The target is a DUF3467 domain-containing protein from an Anaerolineae bacterium.

Target sequence: MKSTTKSRPVCSYNFKIPSDPVAIIDMVRPMIVDAGGIVTGENTNLLFSIPTVVGQFDGACKVLEPTVVNLTVTNKPEIVSCKMIQKQLTVYITEAVKMYNKQSKTSLASNGAADTDTVAEGETGDG

Starting minibinder: NIKRRLRRIFRRLMRRVSGKASRSQKRQLRRTFRKVMRLKHSARALRFEFRLGMQFLADYQGLDVDVVAIEEEVEEEEEEEEEEN

Predicted starting complex, target first:
Amino acid sequence: MKSTTKSRPVCSYNFKIPSDPVAIIDMVRPMIVDAGGIVTGENTNLLFSIPTVVGQFDGACKVLEPTVVNLTVTNKPEIVSCKMIQKQLTVYITEAVKMYNKQSKTSLASNGAADTDTVAEGETGDG
Amino acid sequence: NIKRRLRRIFRRLMRRVSGKASRSQKRQLRRTFRKVMRLKHSARALRFEFRLGMQFLADYQGLDVDVVAIEEEVEEEEEEEEEEN
């Protein structure tokens, strides 16, 4: 059949991240590497390859505007649909934005929390 | 300690799907969970693999379950336990 497919995306998404998409991506890079993935390129235009227990995800992430990020998937497990990926991306991006807002903006008047050094304790897994 | 939390979440997930999932579907869920538990990853990476793997497999199987919601329930319970203890 058609064999001229050259890394065209299987799924494509645009996300509006009003806070700071470059910073959000910077937070996500080590998480991808920690999970055994590979990330190459800049925070404004990166490629990722992530092995998971359900299969391999490959794609690209580009910052199109100060508040818009385009994410494309070029390879995904057969059992995973684009809708399923979109759902999970929304969950993870929402969490990352919350973490970024909590970390970078402390409401000194309302909660004096020592945020990043104590709240990021989830990373220590505390033992 | 992350693996203990993941086991707690997985048990709750299995209870939540017990009446919906076939024996074969439950077996696949257990296999995938064991694959996650054998990974040598940080706590954050293990939670990522668990959440993605369980949710994608459950969705593929047609099970109406929200792994993130179950995770949040367990986290709230553990926070309450820590405040008490």

All structures and binding effects here come from computed models of the complex, and none has been measured.

Upon E49->L + R51->W + Q55->Y, the complex is predicted to form far less readily. These swaps all lie on binder helix 3. Originally, E49 rests on target T52 and hydrogen-bonds to the target's V53 backbone, while R51 and Q55 lean on target Y92 and Q88. Exchanging these polar side chains for greasier ones leaves no reliable docking, so I can't single out a cause.

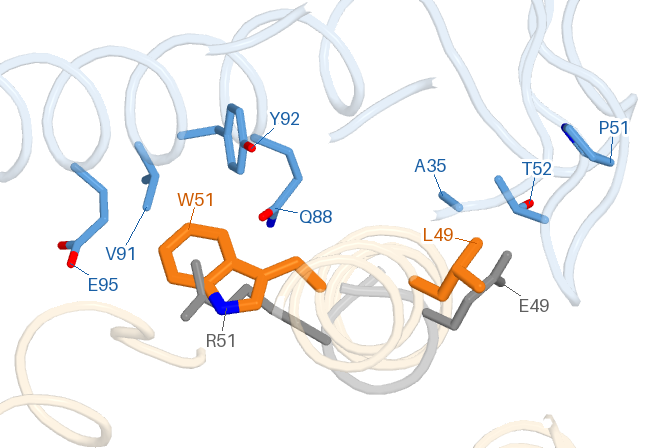
E49->L and R51->W near target P51, T52, Q88 and Y92, with old side chains gray, new ones orange and target residues blue. Dashes in these pictures mark polar contacts in a single prediction; the description keeps to bonds found in a majority of the models.

Once F56->W is made, the modelled interaction is severely undermined. Binder F56, on helix 3, nestles among target V54, F57, V80, M84, I85 and Q88, a largely hydrophobic pocket. The tryptophan mutant finds no convincing placement, and I infer that its double ring is too bulky for the site.

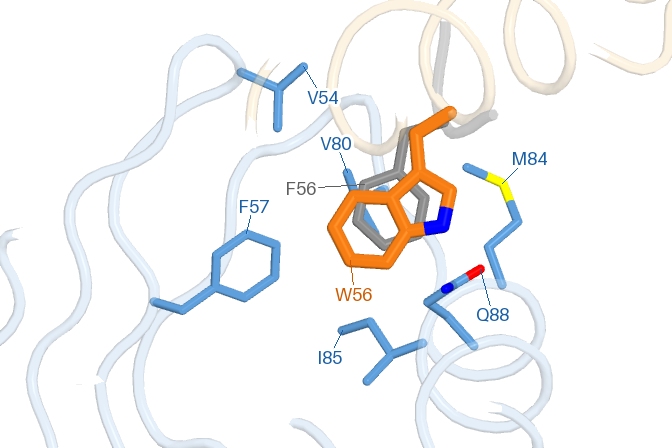
F56->W with target V54, F57, V80, M84, I85 and Q88.

Under A43->R + F48->H + Q55->F, predicted affinity moves sharply downward. On helix 3, A43 has no lasting partner, F48 lies against target A35 and Y92, and Q55 meets target Q88. A more polar histidine could be a poor substitute for F48, but the mutant has no trustworthy pose in which to check that.

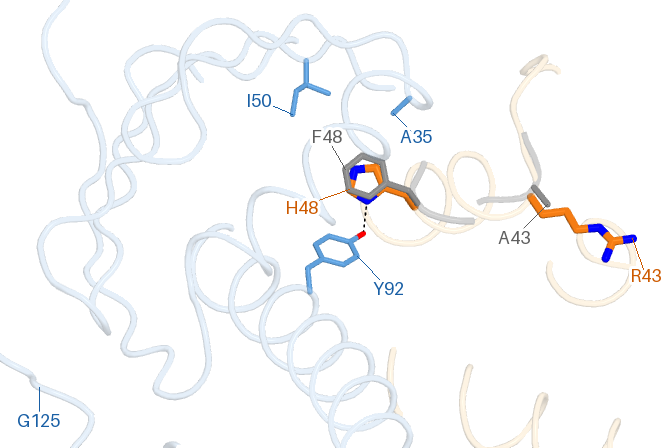
F48->H and A43->R, shown with target A35, I50 and Y92.

With T32->I + E49->Y + F56->Y, computed binding comes out far weaker than for the running best, still the starting design. T32, on binder helix 2, sits against target V53, so these swaps disturb both the contacts around that valine and the F56 pocket. Again the docking is too uncertain to apportion blame.

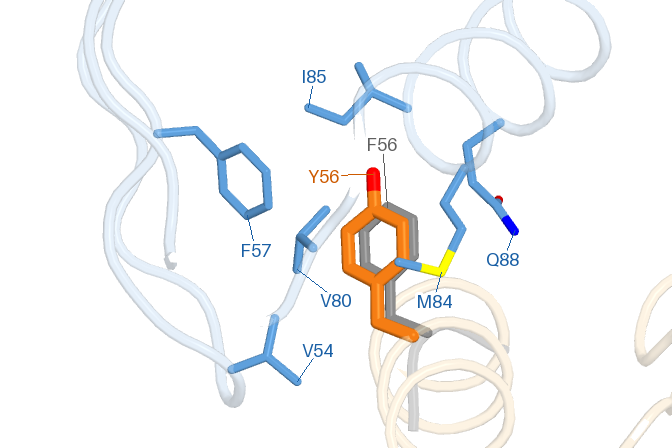
F56->Y among target V54, F57, V80, M84, I85 and Q88.

Bottom line on R51->Q + L52->T + E72->Q: improved predicted binding, and this mutant becomes the running best. Binder L52 lay against target Q88 and Y92, whereas the smaller threonine hydrogen-bonds to Y92. Beside it, Q51 only grazes the tyrosine that arginine leaned on, and position 72, on helix 4, has no steady contact either way. A polar partner for Y92 is an appealing explanation, though the swaps are never separated.

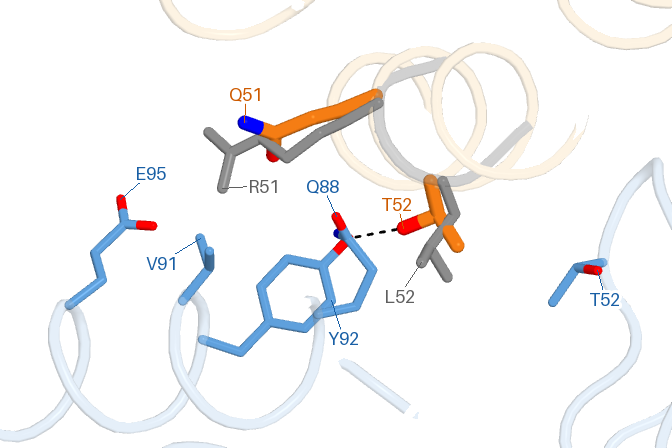
L52->T and R51->Q near target Q88, V91, Y92 and E95.

For the E78->V variant, binding to the target is expected to persist essentially unchanged. Neither side chain at this helix 4 position holds onto the target, which fits the indifference. Binder Q51 settles closer to target Y92 without evident benefit, and the swap is not kept.

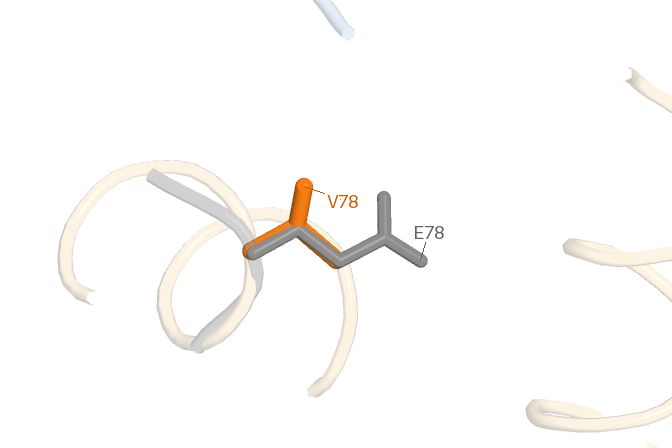
E78->V, with the old binder laid onto the new pose and no target residue near enough to draw.

Upon F56->Y + D59->Q, the modelled complex forms far less readily. Tyrosine keeps the same pocket neighbors but brings a hydroxyl into mostly nonpolar surroundings. A turn along helix 3, D59 pairs with target K87; glutamine gives up that salt bridge, hydrogen-bonds to target S81 and stays against M84. Either change could be costly, and a new salt bridge from binder R47 to target E95 does not compensate.

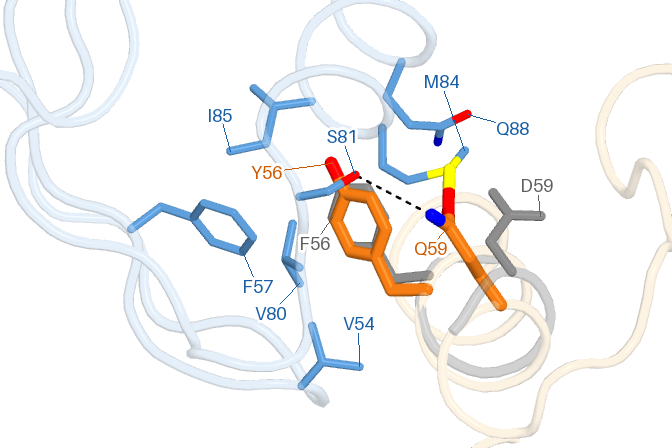
F56->Y and D59->Q with target V54, F57, V80, S81, M84, I85 and Q88.

Once L39->N + F56->W is made, the predicted interaction is badly undermined. Binder position 39, in the loop before helix 3, only brushes target V53 with either side chain. W56 loses target I85 and Q88, and the pose shifts. Binder H41, S42 and R44 let go of target A35, D34 and M31 respectively, although E49 gains packing against V53. This is consistent with an oversized ring displacing the binder.

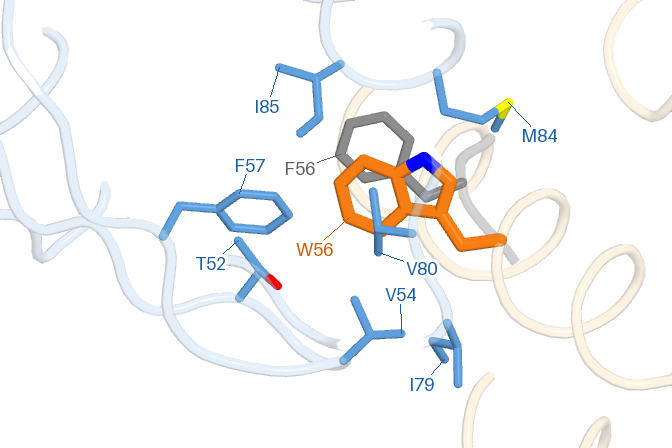
F56->W with target V54, F57, I79, V80, M84 and I85.

Under E49->Q + V68->H, computed affinity moves upward, and both swaps join the running best. Binder Q49 keeps the contacts with target T52 and the V53 backbone and adds a hydrogen bond to the target's P51 backbone. That makes chemical sense, since an amide can donate to a backbone carbonyl and a carboxylate cannot. On helix 4, where valine had no regular partner, H68 lies against target V91 and E95 and hydrogen-bonds to the glutamate. Binder Q51 also closes on target Y92. Either swap, or both, may account for the gain.

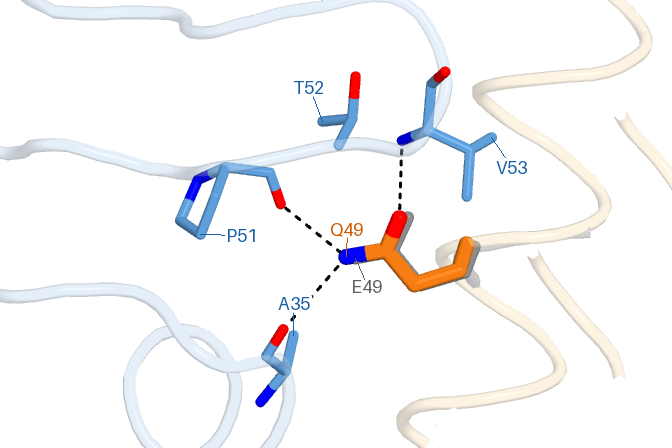
E49->Q beside target A35, P51, T52 and V53.

With Y60->K, predicted binding comes out weaker than for the running best. Both side chains reach from helix 3 to target I79. Presumably a broad ring covers that isoleucine better than a flexible, charged chain does.

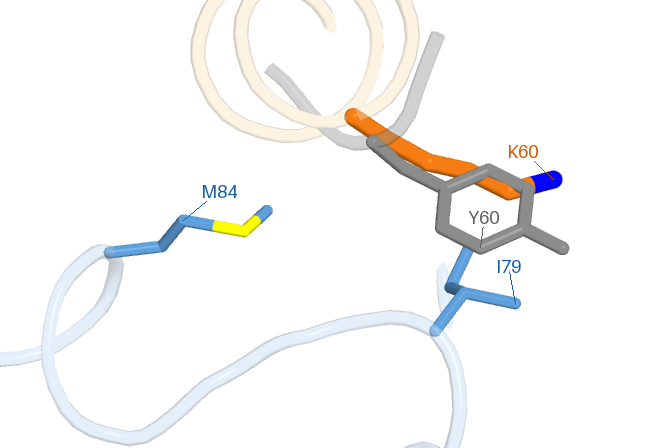
Y60->K near target I79 and M84.

Bottom line on G53->Y: much poorer modelled binding. Binder G53, on helix 3, just skims target V53 and V54, and tyrosine presses against both as well as target T52. Meanwhile binder T32 loses target V53, F48 loses target I50, and Q49 loses its bond to the target's P51 backbone, with a new hydrogen bond from binder Q51 to target Q88 in return. I read the ring as a wedge where the helix needs to lie close.

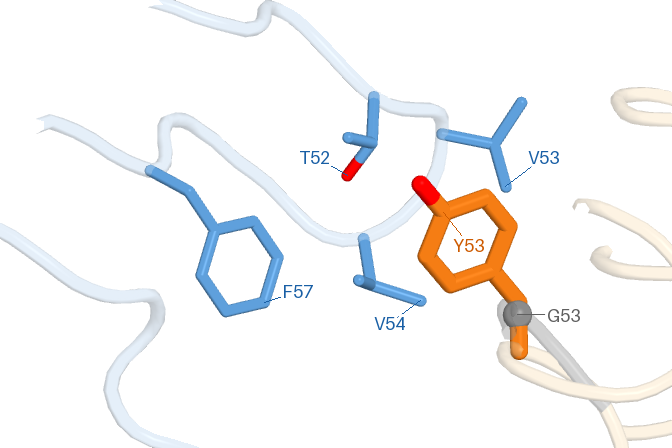
G53->Y against target T52, V53, V54 and F57.

For the V36->P + L39->W variant, predicted binding deteriorates. Proline keeps the valine's contact with target V53, tryptophan engages V53 more fully than leucine did, and binder R44 gains a salt bridge to target D34. However, binder K35 comes away from V53. Proline may distort helix 2, but the contacts alone don't settle the cause.

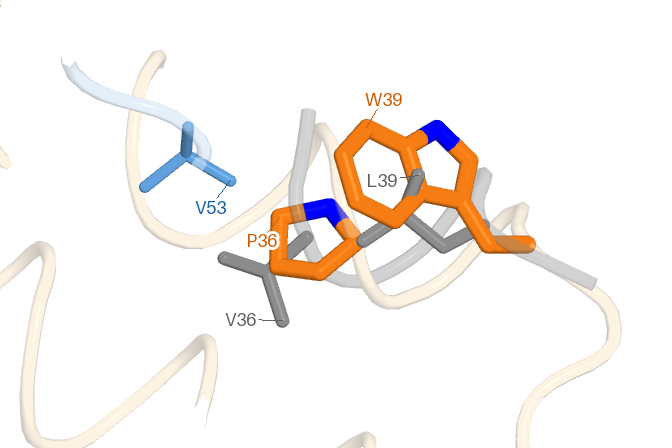
V36->P and L39->W around target V53.

Upon A45->G, the complex is predicted to form more readily, making this mutant the running best. The alanine, early in helix 3, rests on target D34 and A35, which glycine hardly touches, and neighboring binder R44 now forms a salt bridge with D34. Removing the methyl may let the helix seat more comfortably. The same bridge appears in the previous mutant, so it is no guarantee of improvement by itself.

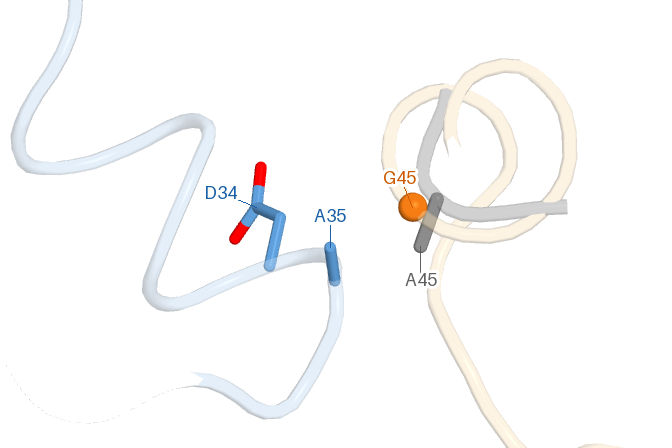
A45->G opposite target D34 and A35.

Once S42->F + F56->Y + D59->E is made, the computed interaction is undermined. Loop position 42 remains marginal to target D34, Y56 retains the pocket neighbors, and E59 preserves both the M84 contact and the K87 salt bridge on the target. Farther off, binder T52 loses its backbone hydrogen bond to target Y92, and H68 its bond to target E95. Every mutant with Y56 has fared worse, which casts suspicion on the hydroxyl, though that swap never comes alone.

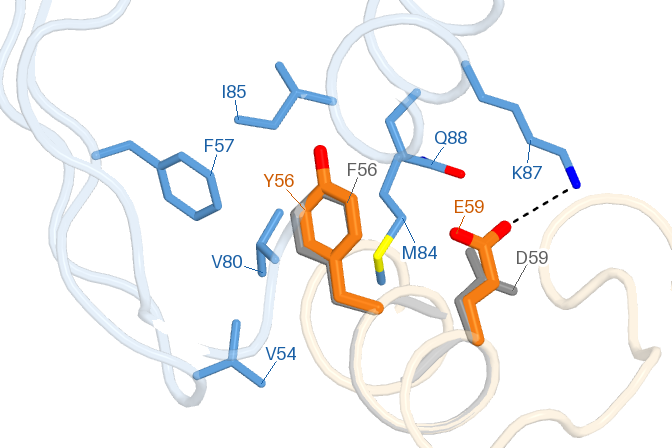
F56->Y and D59->E, with the old binder laid onto the new pose, near target V54, F57, V80, M84 and K87.

Under F56->M + Y60->F, predicted affinity hardly moves, and the running best stands. Methionine reaches target F57, V80, I85 and Q88 but misses V54 and M84, while F60 still covers target I79. Unless the swaps offset each other, the pocket accepts a flexible nonpolar chain and position 60 can spare its hydroxyl.

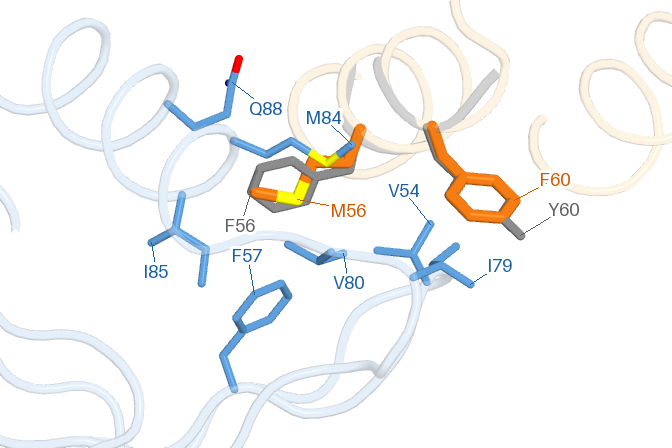
F56->M and Y60->F with target V54, F57, I79, V80, M84, I85 and Q88.

With H41->R, modelled binding comes out about equal to the running best, and the swap is not carried forward. In the binder loop, histidine touches target A35 and hydrogen-bonds to its backbone. Arginine drops the bond but lies along target A35 and G36, apparently an even trade.

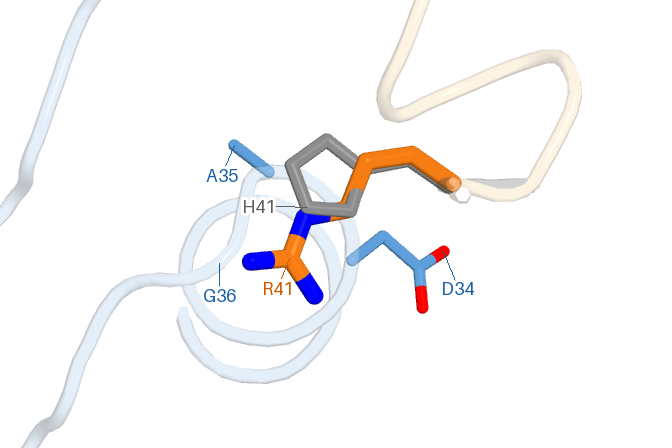
H41->R beside target D34, A35 and G36.

The best design overall carries A45->G + E49->Q + R51->Q + L52->T + V68->H + E72->Q. It has a confidently modelled interface and is predicted to bind far better than the starting design.

Final sequence: NIKRRLRRIFRRLMRRVSGKASRSQKRQLRRTFRKVMRLKHSARGLRFQFQTGMQFLADYQGLDVDVHAIEQEVEEEEEEEEEEN

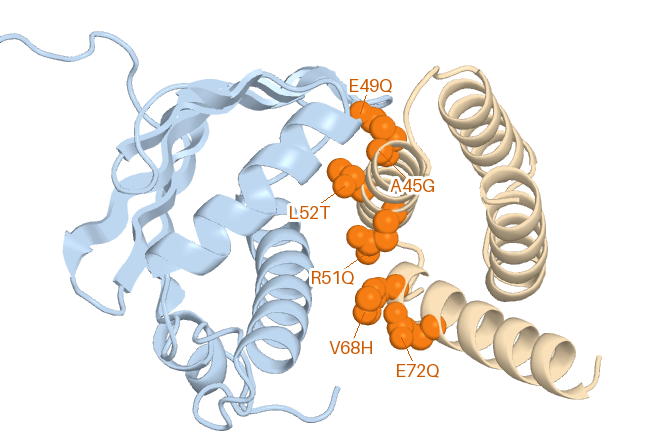
The whole final complex, with the target pale blue, the binder pale orange and side chains that differ from the start as orange spheres.

For this target, the predictions favor a closely seated helix 3 with a nonpolar anchor at binder position 56, in the pocket around target F57, V80 and I85. Phenylalanine serves there, and methionine seems acceptable alongside F60. Binder position 60 does well with an aromatic ring over target I79. The best design also keeps F48 against target A35, I50 and Y92, and gathers binder T32, K35 and V36 around target V53.

Around these contacts, the favored designs supply polar partners: binder Q49 for the target backbone at A35, P51 and V53, binder T52 for target Y92, and H68 for target E95, although each arrived with other swaps. Binder R44 and D59 provide opposite charges for target D34 and K87. Glycine is preferred at binder positions 45 and 53, where room appears limited. The predictions argue against tryptophan at 56, tyrosine at 53 and lysine at 60, and less firmly against tyrosine at 56 and the pairing of P36 with W39.